# A minibinder against a DUF2135 domain-containing protein

Our target was a DUF2135 domain-containing protein from Rhodospirillales.

Target sequence: MQVILAWDDANDVDVHVVCPNGTRIYWDHPNGCGGDLDIDHNRYDDRVIMDPVENVVWLDDPPPGQYRIEVQLPKSRGIPRSHYRITLRRAGKPDQVFEGSVDQARNRNDTKIVHVFNVP

Starting binder sequence: MQTIKAFFLKKANSVIFTVPKDHLKSAVALIKKLAKKKGVPVEIFPSKEGHDGIIQILAKNVDEKLALEIAEKFAKENNLKPEFEVDEDDYNQ

Folding the sequences together gives this model.
């Protein structure tokens, strides 16, 4: 299973995944429920780009239960809103794509819920 | 009065300018002109979409001094208010 966040500006946009057991996978806690936030897969020593991507990857079957996908814009660079695309990829299923906009967070708990889903 | 904002990305040796969308072409031209004068190979990436008539421009391989010169000269030439900030913990991936 894979959750892919992409956006097309220089803002700092983050993906969060809340596991069935309540564990939150994000930049400050990059591992949980068998999933790993991968921030280094395509790094060319560029710290800021205009087409950035973040991935949360499960190498094995994810635990059953309810998952929540969230996005946050904690740091803007002159534009206080980013357009994002979330792709939910699951084995043997077509990709699910969720597009939207996220406003600059008022605090670190200010996230936008993108999608809630169940793993059988 | 409209503004030009510059966010200097210290670790990336790069700058993000935000300019009015109708100033995009003149901003890109000035960045190229001043970088050429310094013999600096600059890469320039405008954002695909703006917000409220403002657009981002990422200029890579621009040091802090050059970034400030661009911001000040562009502001003066276009009667804009310059704003300059240094981002010491720059990252977006």
């Amino acid at each position: 299973m894979q959750v892919i966040l992409a956006w097309d500006d220089a803002n700092d946009v983050d993906v969060h995944v809340v596991c069935p057991n309540g564990t939150r996978i994000y930049w400050d806690h990059p591992n949980g429920c068998g999933g790993d936030l991968d921030i280094d897969h395509n790094r060319y020593d560029d710290r800021v780009i205009m087409d950035p991507v973040e991935n949360v990857v499960w190498l094995d079957d994810p635990p059953p239960g309810q998952y929540r996908i969230e996005v946050q814009l904690p740091k803007s660079r002159g534009i206080p809103r980013s357009h994002y695309r979330i792709t939910l990829r699951r084995a043997g299923k077509p990709d699910q794509v969720f597009e939207g906009s996220v406003d600059q967070a008022r605090n670190r708990n200010d996230t936008k819920i993108v999608h809630v889903f169940n793993v059988p | 009065m409209q503004t030009i904002k510059a966010f200097f990305l210290k670790k990336a040796n790069s700058v993000i300018f935000t300019v009015p969308k109708d100033h995009l072409k003149s901003a890109v031209a000035l960045i190229k002109k001043l970088a050429k004068k310094k013999g600096v190979p600059v890469e320039i990436f405008p954002s695909k979409e703006g917000h409220d008539g403002i657009i981002q421009i990422l200029a890579k391989n621009v040091d802090e001094k050059l970034a400030l010169e661009i911001a000040e000269k562009f502001a003066k030439e276009n009667n804009l208010k310059p704003e300059f900030e240094v981002d010491e913990d720059d990252y977006n991936q």

No experiment stands behind these structures or binding outcomes; all are computed predictions.

## The binder's strands and the loop around position 49

We began with D87F, on the binder's fifth strand, where the aspartate formed salt bridges with target K75 and R77. Compared with the starting sequence, this variant showed a loss of predicted affinity. It could not be placed confidently on the target, but removing a negative charge beside two basic residues was a plausible cause.

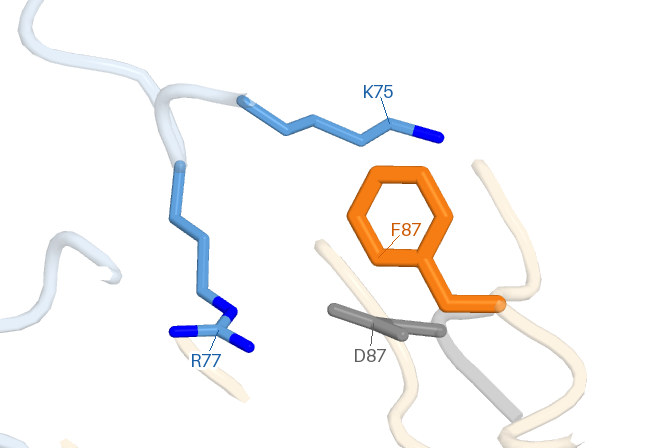
D87F is shown by target K75 and R77, with the old side chain gray, the new one orange and target residues blue. Throughout, dashed lines are the polar contacts of just the one model drawn; the text follows the consensus of the predictions, so the two can differ.

Next came L58Y, on the fourth strand, where the leucine lay against target I49 and M50. Set against the starting sequence, this variant was predicted to be a far stronger binder, and it became the parent sequence. The tyrosine rested on target V48 and M50, and the binder shifted, bringing its L9 onto target D45 and its S47 into a hydrogen bond with the backbone of target D8. The gain may have owed as much to that repositioning as to the ring itself.

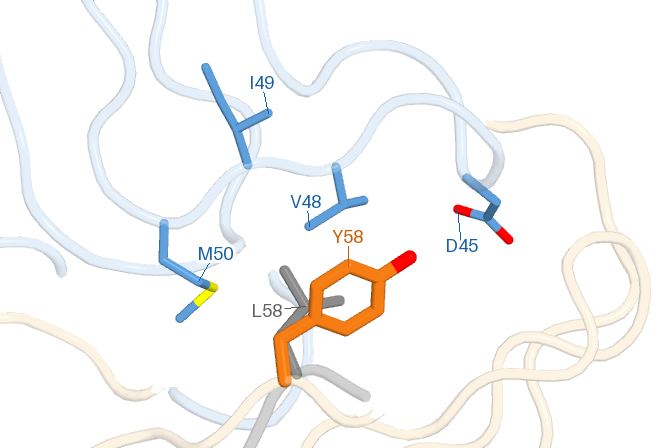
L58Y is shown with target D45, V48, I49 and M50.

We then combined E49H, Y58L and E88Y. Binder E49 sat near the like charge of target D8, Y58 touched target V48 and M50, and E88 had no steady partner. The predicted effect on binding was strongly detrimental. Binder H49 hydrogen-bonded to target D8 and touched target H83, L58 met target V48 and I49, and Y88 found no lasting contact. Binder S47 and H51 lost their hydrogen bonds to target D8, a possible cause that we could not assign to one substitution.

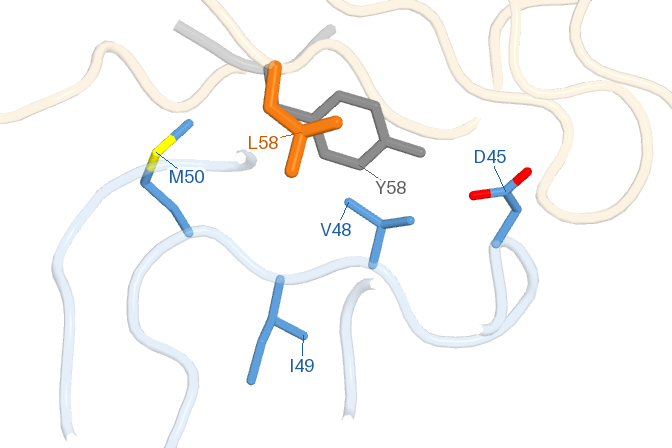
Y58L is shown with target D45, V48, I49 and M50.

Q56E changed a fourth-strand glutamine that hydrogen-bonded to the backbone of target A10 and R77 and touched target I79. Introduced into the parent sequence, it produced a large loss in predicted binding. No reliable arrangement of the complex emerged. Glutamate has nearly the same shape, but its charged side chain cannot donate a hydrogen bond, which probably broke this link between two target loops.

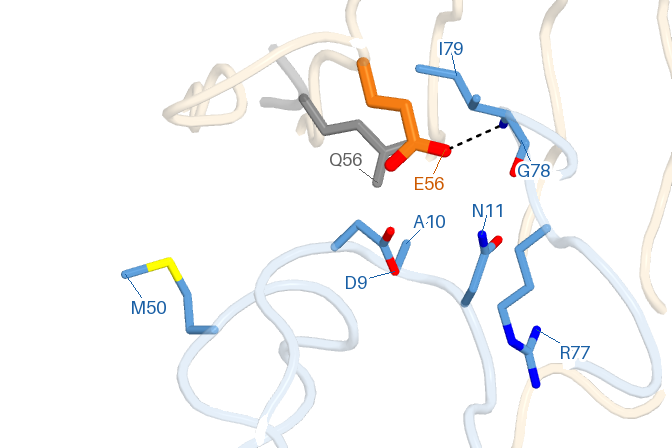
Q56E is shown among target residues including A10, R77 and I79.

K5R, L9V and E49K came together. Binder K5 grazed target G78, L9 rested on target D45, and E49 lay near target D8. The variant was predicted to bind less strongly than the parent sequence. Binder R5 gained a hydrogen bond to the backbone of target G78, and V9 still met target D45. Binder K49 touched target D8 but also approached target R85, so repulsion may have contributed, as may the smaller valine.

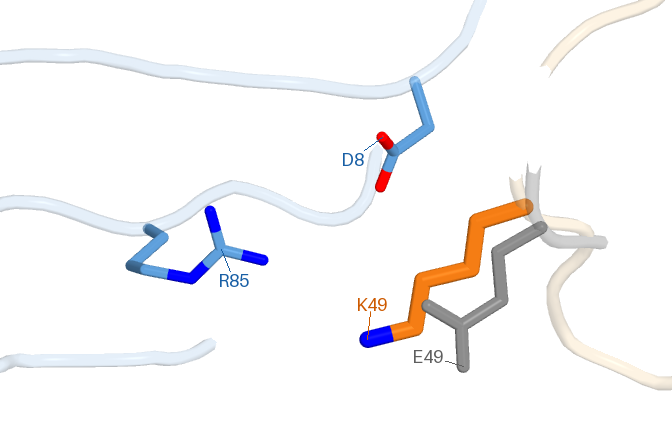
E49K is shown with target D8 and R85.

Another variant joined E49H, I54V and Y58L. Binder E49 faced target D8, I54 brushed target I79, and Y58 covered target V48 and M50. Compared with the parent sequence, it showed a gain in predicted affinity, and all three substitutions were carried forward. Binder H49 lay against target D8, V54 still only brushed target I79, and L58 touched target M50.

Relief of repulsion at target D8 may have helped, yet E49H and Y58L had fared badly alongside E88Y. The two variants differed only at positions 54 and 88, whose own contacts did not explain the gap.

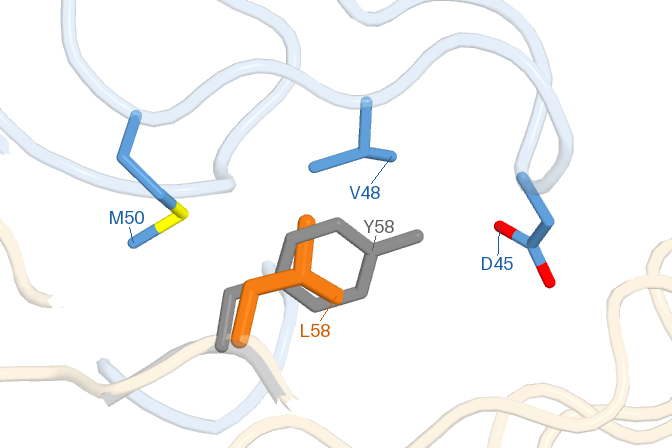
Y58L is shown with target D45, V48 and M50.

## The binder's first strand

On this new parent sequence we tried L9Y, replacing the leucine that leaned on target D45. Set against its parent, the variant was predicted to be a far weaker binder. Its position on the target was uncertain, so we could only suspect that the ring was too bulky for the site.

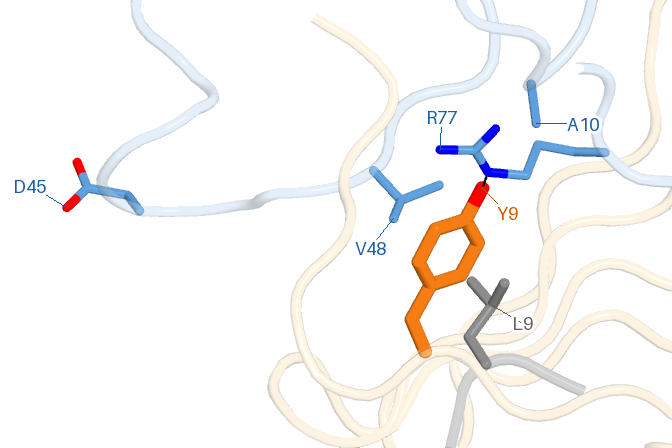
L9Y is shown with target A10, D45, V48 and R77.

F7Y added a hydroxyl to the ring that lay over target R77 and G78. The predicted effect on binding was about neutral, and we kept phenylalanine. The tyrosine held both contacts, while binder S47 gained a hydrogen bond to the backbone of target M50. The shared aromatic ring seemed to be what counted.

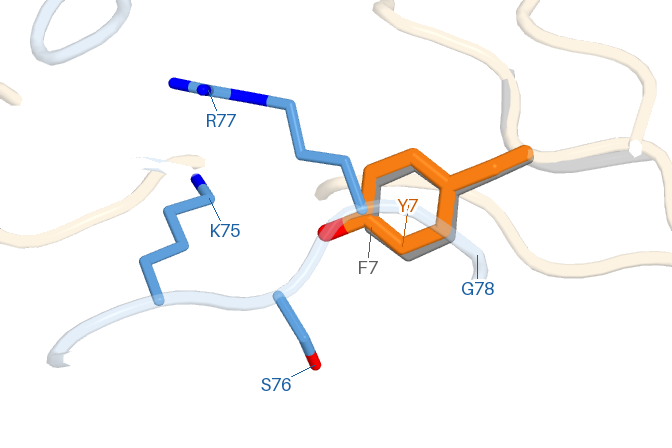
F7Y is shown with target K75, S76, R77 and G78.

K5A shortened a lysine that now rested on target G78. In the parent sequence, it produced a large loss in computed binding. The alanine made no steady contact, and binder A12, H49 and D52 came away from target D46, D8 and H83, respectively. New contacts elsewhere, including a salt bridge from binder D87 to target R77, evidently did not compensate. The long side chain may have helped seat the binder.

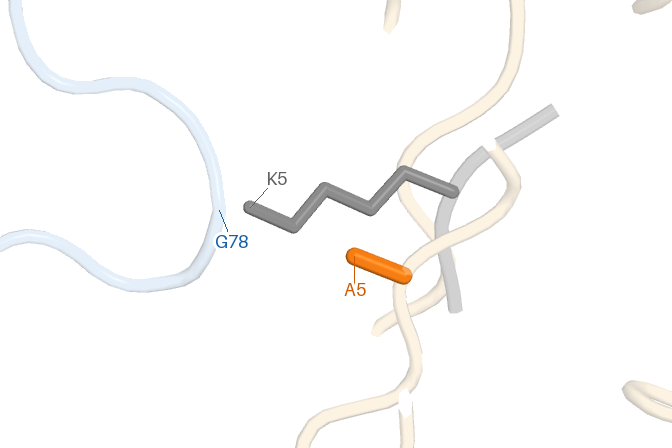
K5A is shown with target G78.

## The binder's tail and strands

L58V, D89T and Y91F were tested together. Binder L58 touched target M50, D89 skimmed target D45 and K75, and Y91 hydrogen-bonded to target D12 while lying against target R43 and K75. The variant was predicted to bind far less strongly than the parent sequence. The binder shifted, with V58 on target V48 and M50, F91 on target V48 and R77, and T89 unengaged, and several first-strand contacts disappeared. Losing the tyrosine hydroxyl may have released the tail, though that change was not isolated.

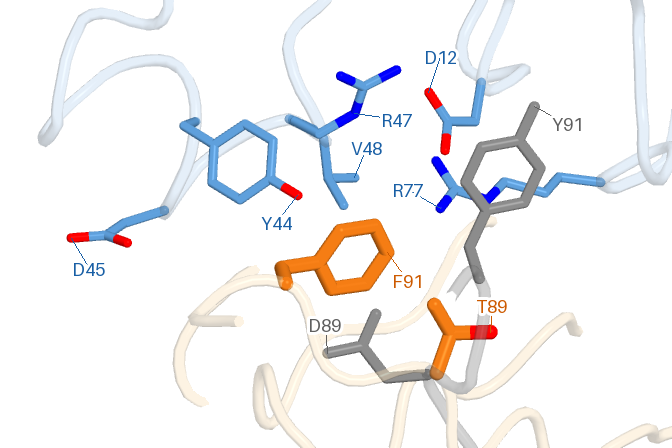
Y91F and D89T are shown near target D12, D45, V48 and R77, with the old binder laid onto the new pose.

Then came F7E, L9I and Q93W. Binder F7 covered target R77 and G78, L9 met target D45, and Q93 lightly touched target W27 and R43. Compared with the parent sequence, the variant showed a large loss of predicted affinity. The modelled complex was too uncertain to give contacts. Removing the ring at position 7 was one possible cause, despite the nearby arginine that glutamate might have paired with.

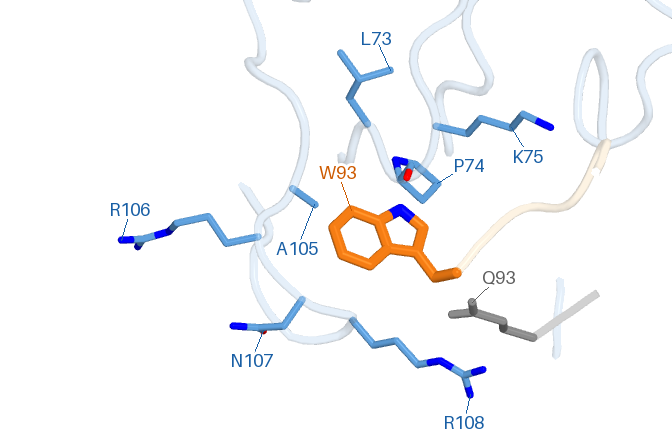
Q93W is shown near target P74, K75 and R106, with the variant laid onto the earlier design's pose.

We also tried L9I alone, again changing the leucine beside target D45. Set against the parent sequence, this variant was predicted to be a weaker binder. Isoleucine kept that contact and binder I16 reached target R77, but binder A12 left target D46. Together with the tyrosine and valine variants, this suggested a site sensitive to side-chain shape.

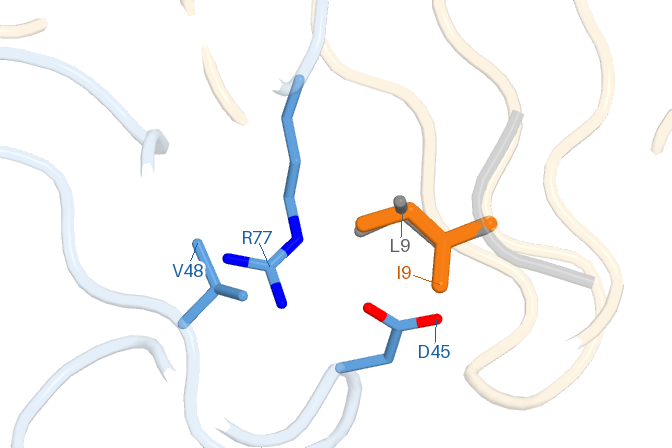
L9I is shown with target D45, V48 and R77.

K60R replaced a fourth-strand lysine that only just reached target V48. Its predicted effect on binding was roughly neutral, so the lysine stayed. Arginine hydrogen-bonded to the backbone of target V48, while binder K5 lost its contact with target G78. The two changes may have offset each other.

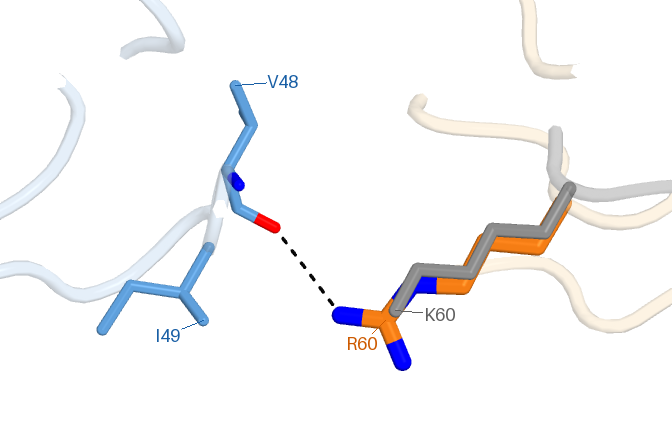
K60R is shown with target V48 and I49.

## The binder's loop facing target D8, and other contact sites

K48T, H49K and Y91E altered both loop and tail. Binder K48 grazed target D51, H49 rested on target D8, and Y91 engaged target D12, R43 and K75. Introduced into the parent sequence, they produced a large loss in predicted binding. Binder T48 hydrogen-bonded to target D51, and K49 stayed on target D8. Binder E91 touched target Y44 and formed a salt bridge with target K75, but lost the bond to target D12 and sat near the like charge of target D45. Those costs may have outweighed the new bonds.

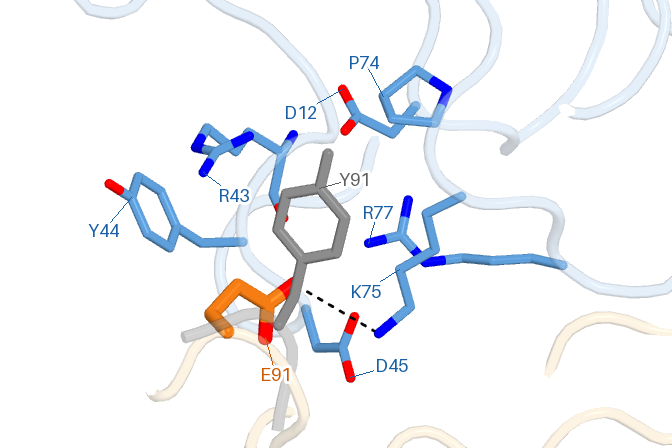
Y91E is shown among target residues including D12, Y44, D45 and K75.

In the P46S, K48R and Y91W variant, binder P46 and K48 had made only glancing contact with target M50 and D51, respectively, whereas Y91 had held target D12, R43 and K75. It was predicted to bind far less strongly than the parent sequence. No trustworthy placement resulted. Tryptophan lacks the tyrosine hydroxyl, and losing proline may have loosened the end of the third strand, but we could not separate these effects.

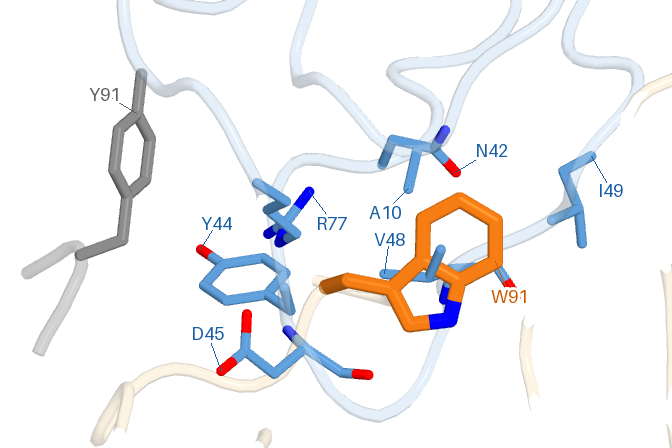
Y91W is shown near target Y44, D45, V48 and R77, with the variant laid onto the earlier design's pose.

S47A changed a serine that hydrogen-bonded to the backbone of target D8. Compared with the parent sequence, the binder carrying it showed a large loss of predicted affinity. It could not be positioned with confidence. Since only a hydroxyl had been removed, that hydrogen bond probably anchored the loop.

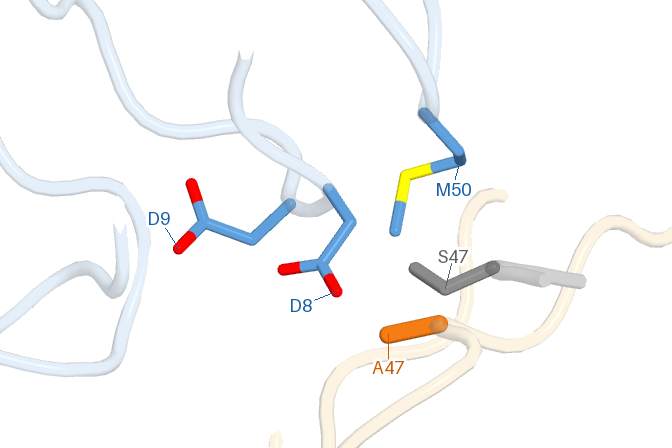
S47A is shown with target D8, D9 and M50.

H49A removed the ring that lay against target D8. Set against the parent sequence, this variant was predicted to be a far weaker binder. Alanine scarcely reached that aspartate, although binder H51 now pressed against it, and binder A12 lost target D46. Histidine therefore seemed to offer a useful contact, beyond simply lacking glutamate's negative charge.

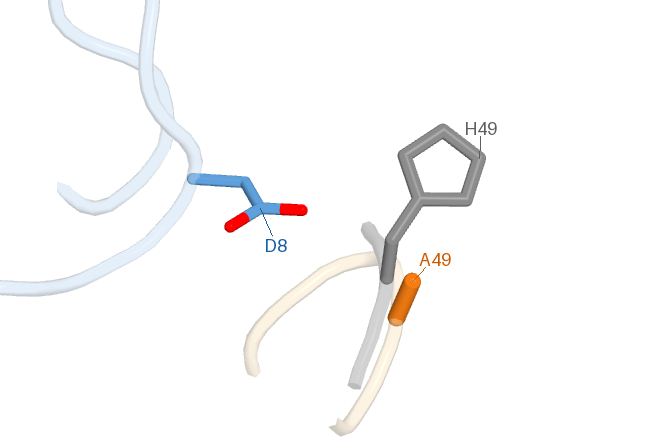
H49A is shown with target D8.

K48N, L58A and K60Q were combined. Binder L58 rested on target M50, while K48 and K60 brushed target D51 and V48, respectively. The predicted effect on binding was strongly detrimental. Binder N48 remained marginal, A58 met target V48 instead of M50, and Q60 touched target R47. Binder F7, L9 and D52 lost target G78, D45 and H83, respectively. As in the valine variant, a smaller residue at position 58 may have let the sheet settle differently, though neither was tested alone.

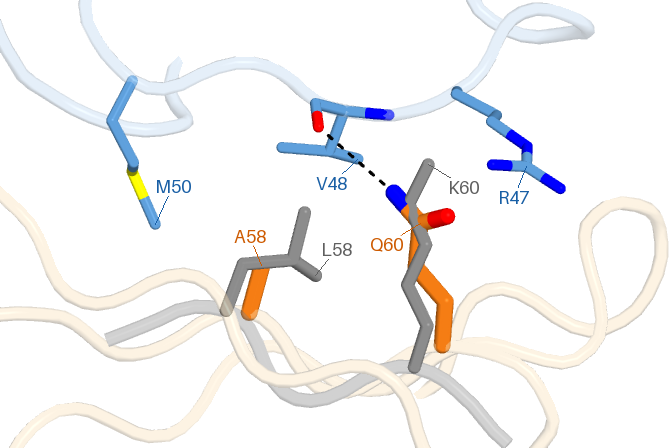
L58A and K60Q are shown with target R47, V48 and M50.

## The interface as a whole

The best design was the parent sequence established by E49H, I54V and Y58L. Because position 58 had returned to leucine, it differed from the start only by E49H and I54V, yet it was predicted to bind far more strongly, in a confidently modelled complex.

Final binder sequence: MQTIKAFFLKKANSVIFTVPKDHLKSAVALIKKLAKKKGVPVEIFPSKHGHDGVIQILAKNVDEKLALEIAEKFAKENNLKPEFEVDEDDYNQ

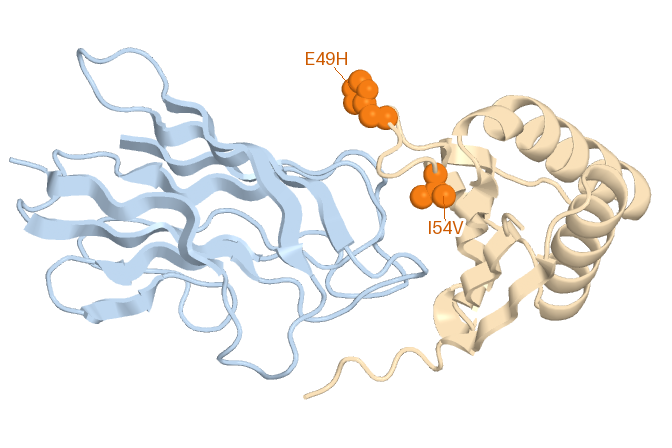
The final complex is shown with the target pale blue, the binder pale orange and side chains that differ from the start as orange spheres.

So what did this target want? The predictions favored well-placed polar groups against its loops: binder Q56 bonding to the backbone of target A10 and R77, and binder S47 and H49 engaging target D8, with binder H51 and D52 alongside at target H83. They also favored an acid at binder position 87, opposite target K75.

On the binder's first strand, they favored a long side chain at 5, phenylalanine or tyrosine at 7, and leucine at 9. Leucine or tyrosine at 58 suited target M50, depending on the surrounding sequence. Support for valine at 54, and for tyrosine at 91 bonding to target D12, came only from combined substitutions.

The predictions argued against trimming binder positions 5, 47 or 49 to alanine, making 56 acidic, reshaping 9, or trading the charge at 87 for a ring. Less certainly, they also disfavored anything smaller than leucine at 58.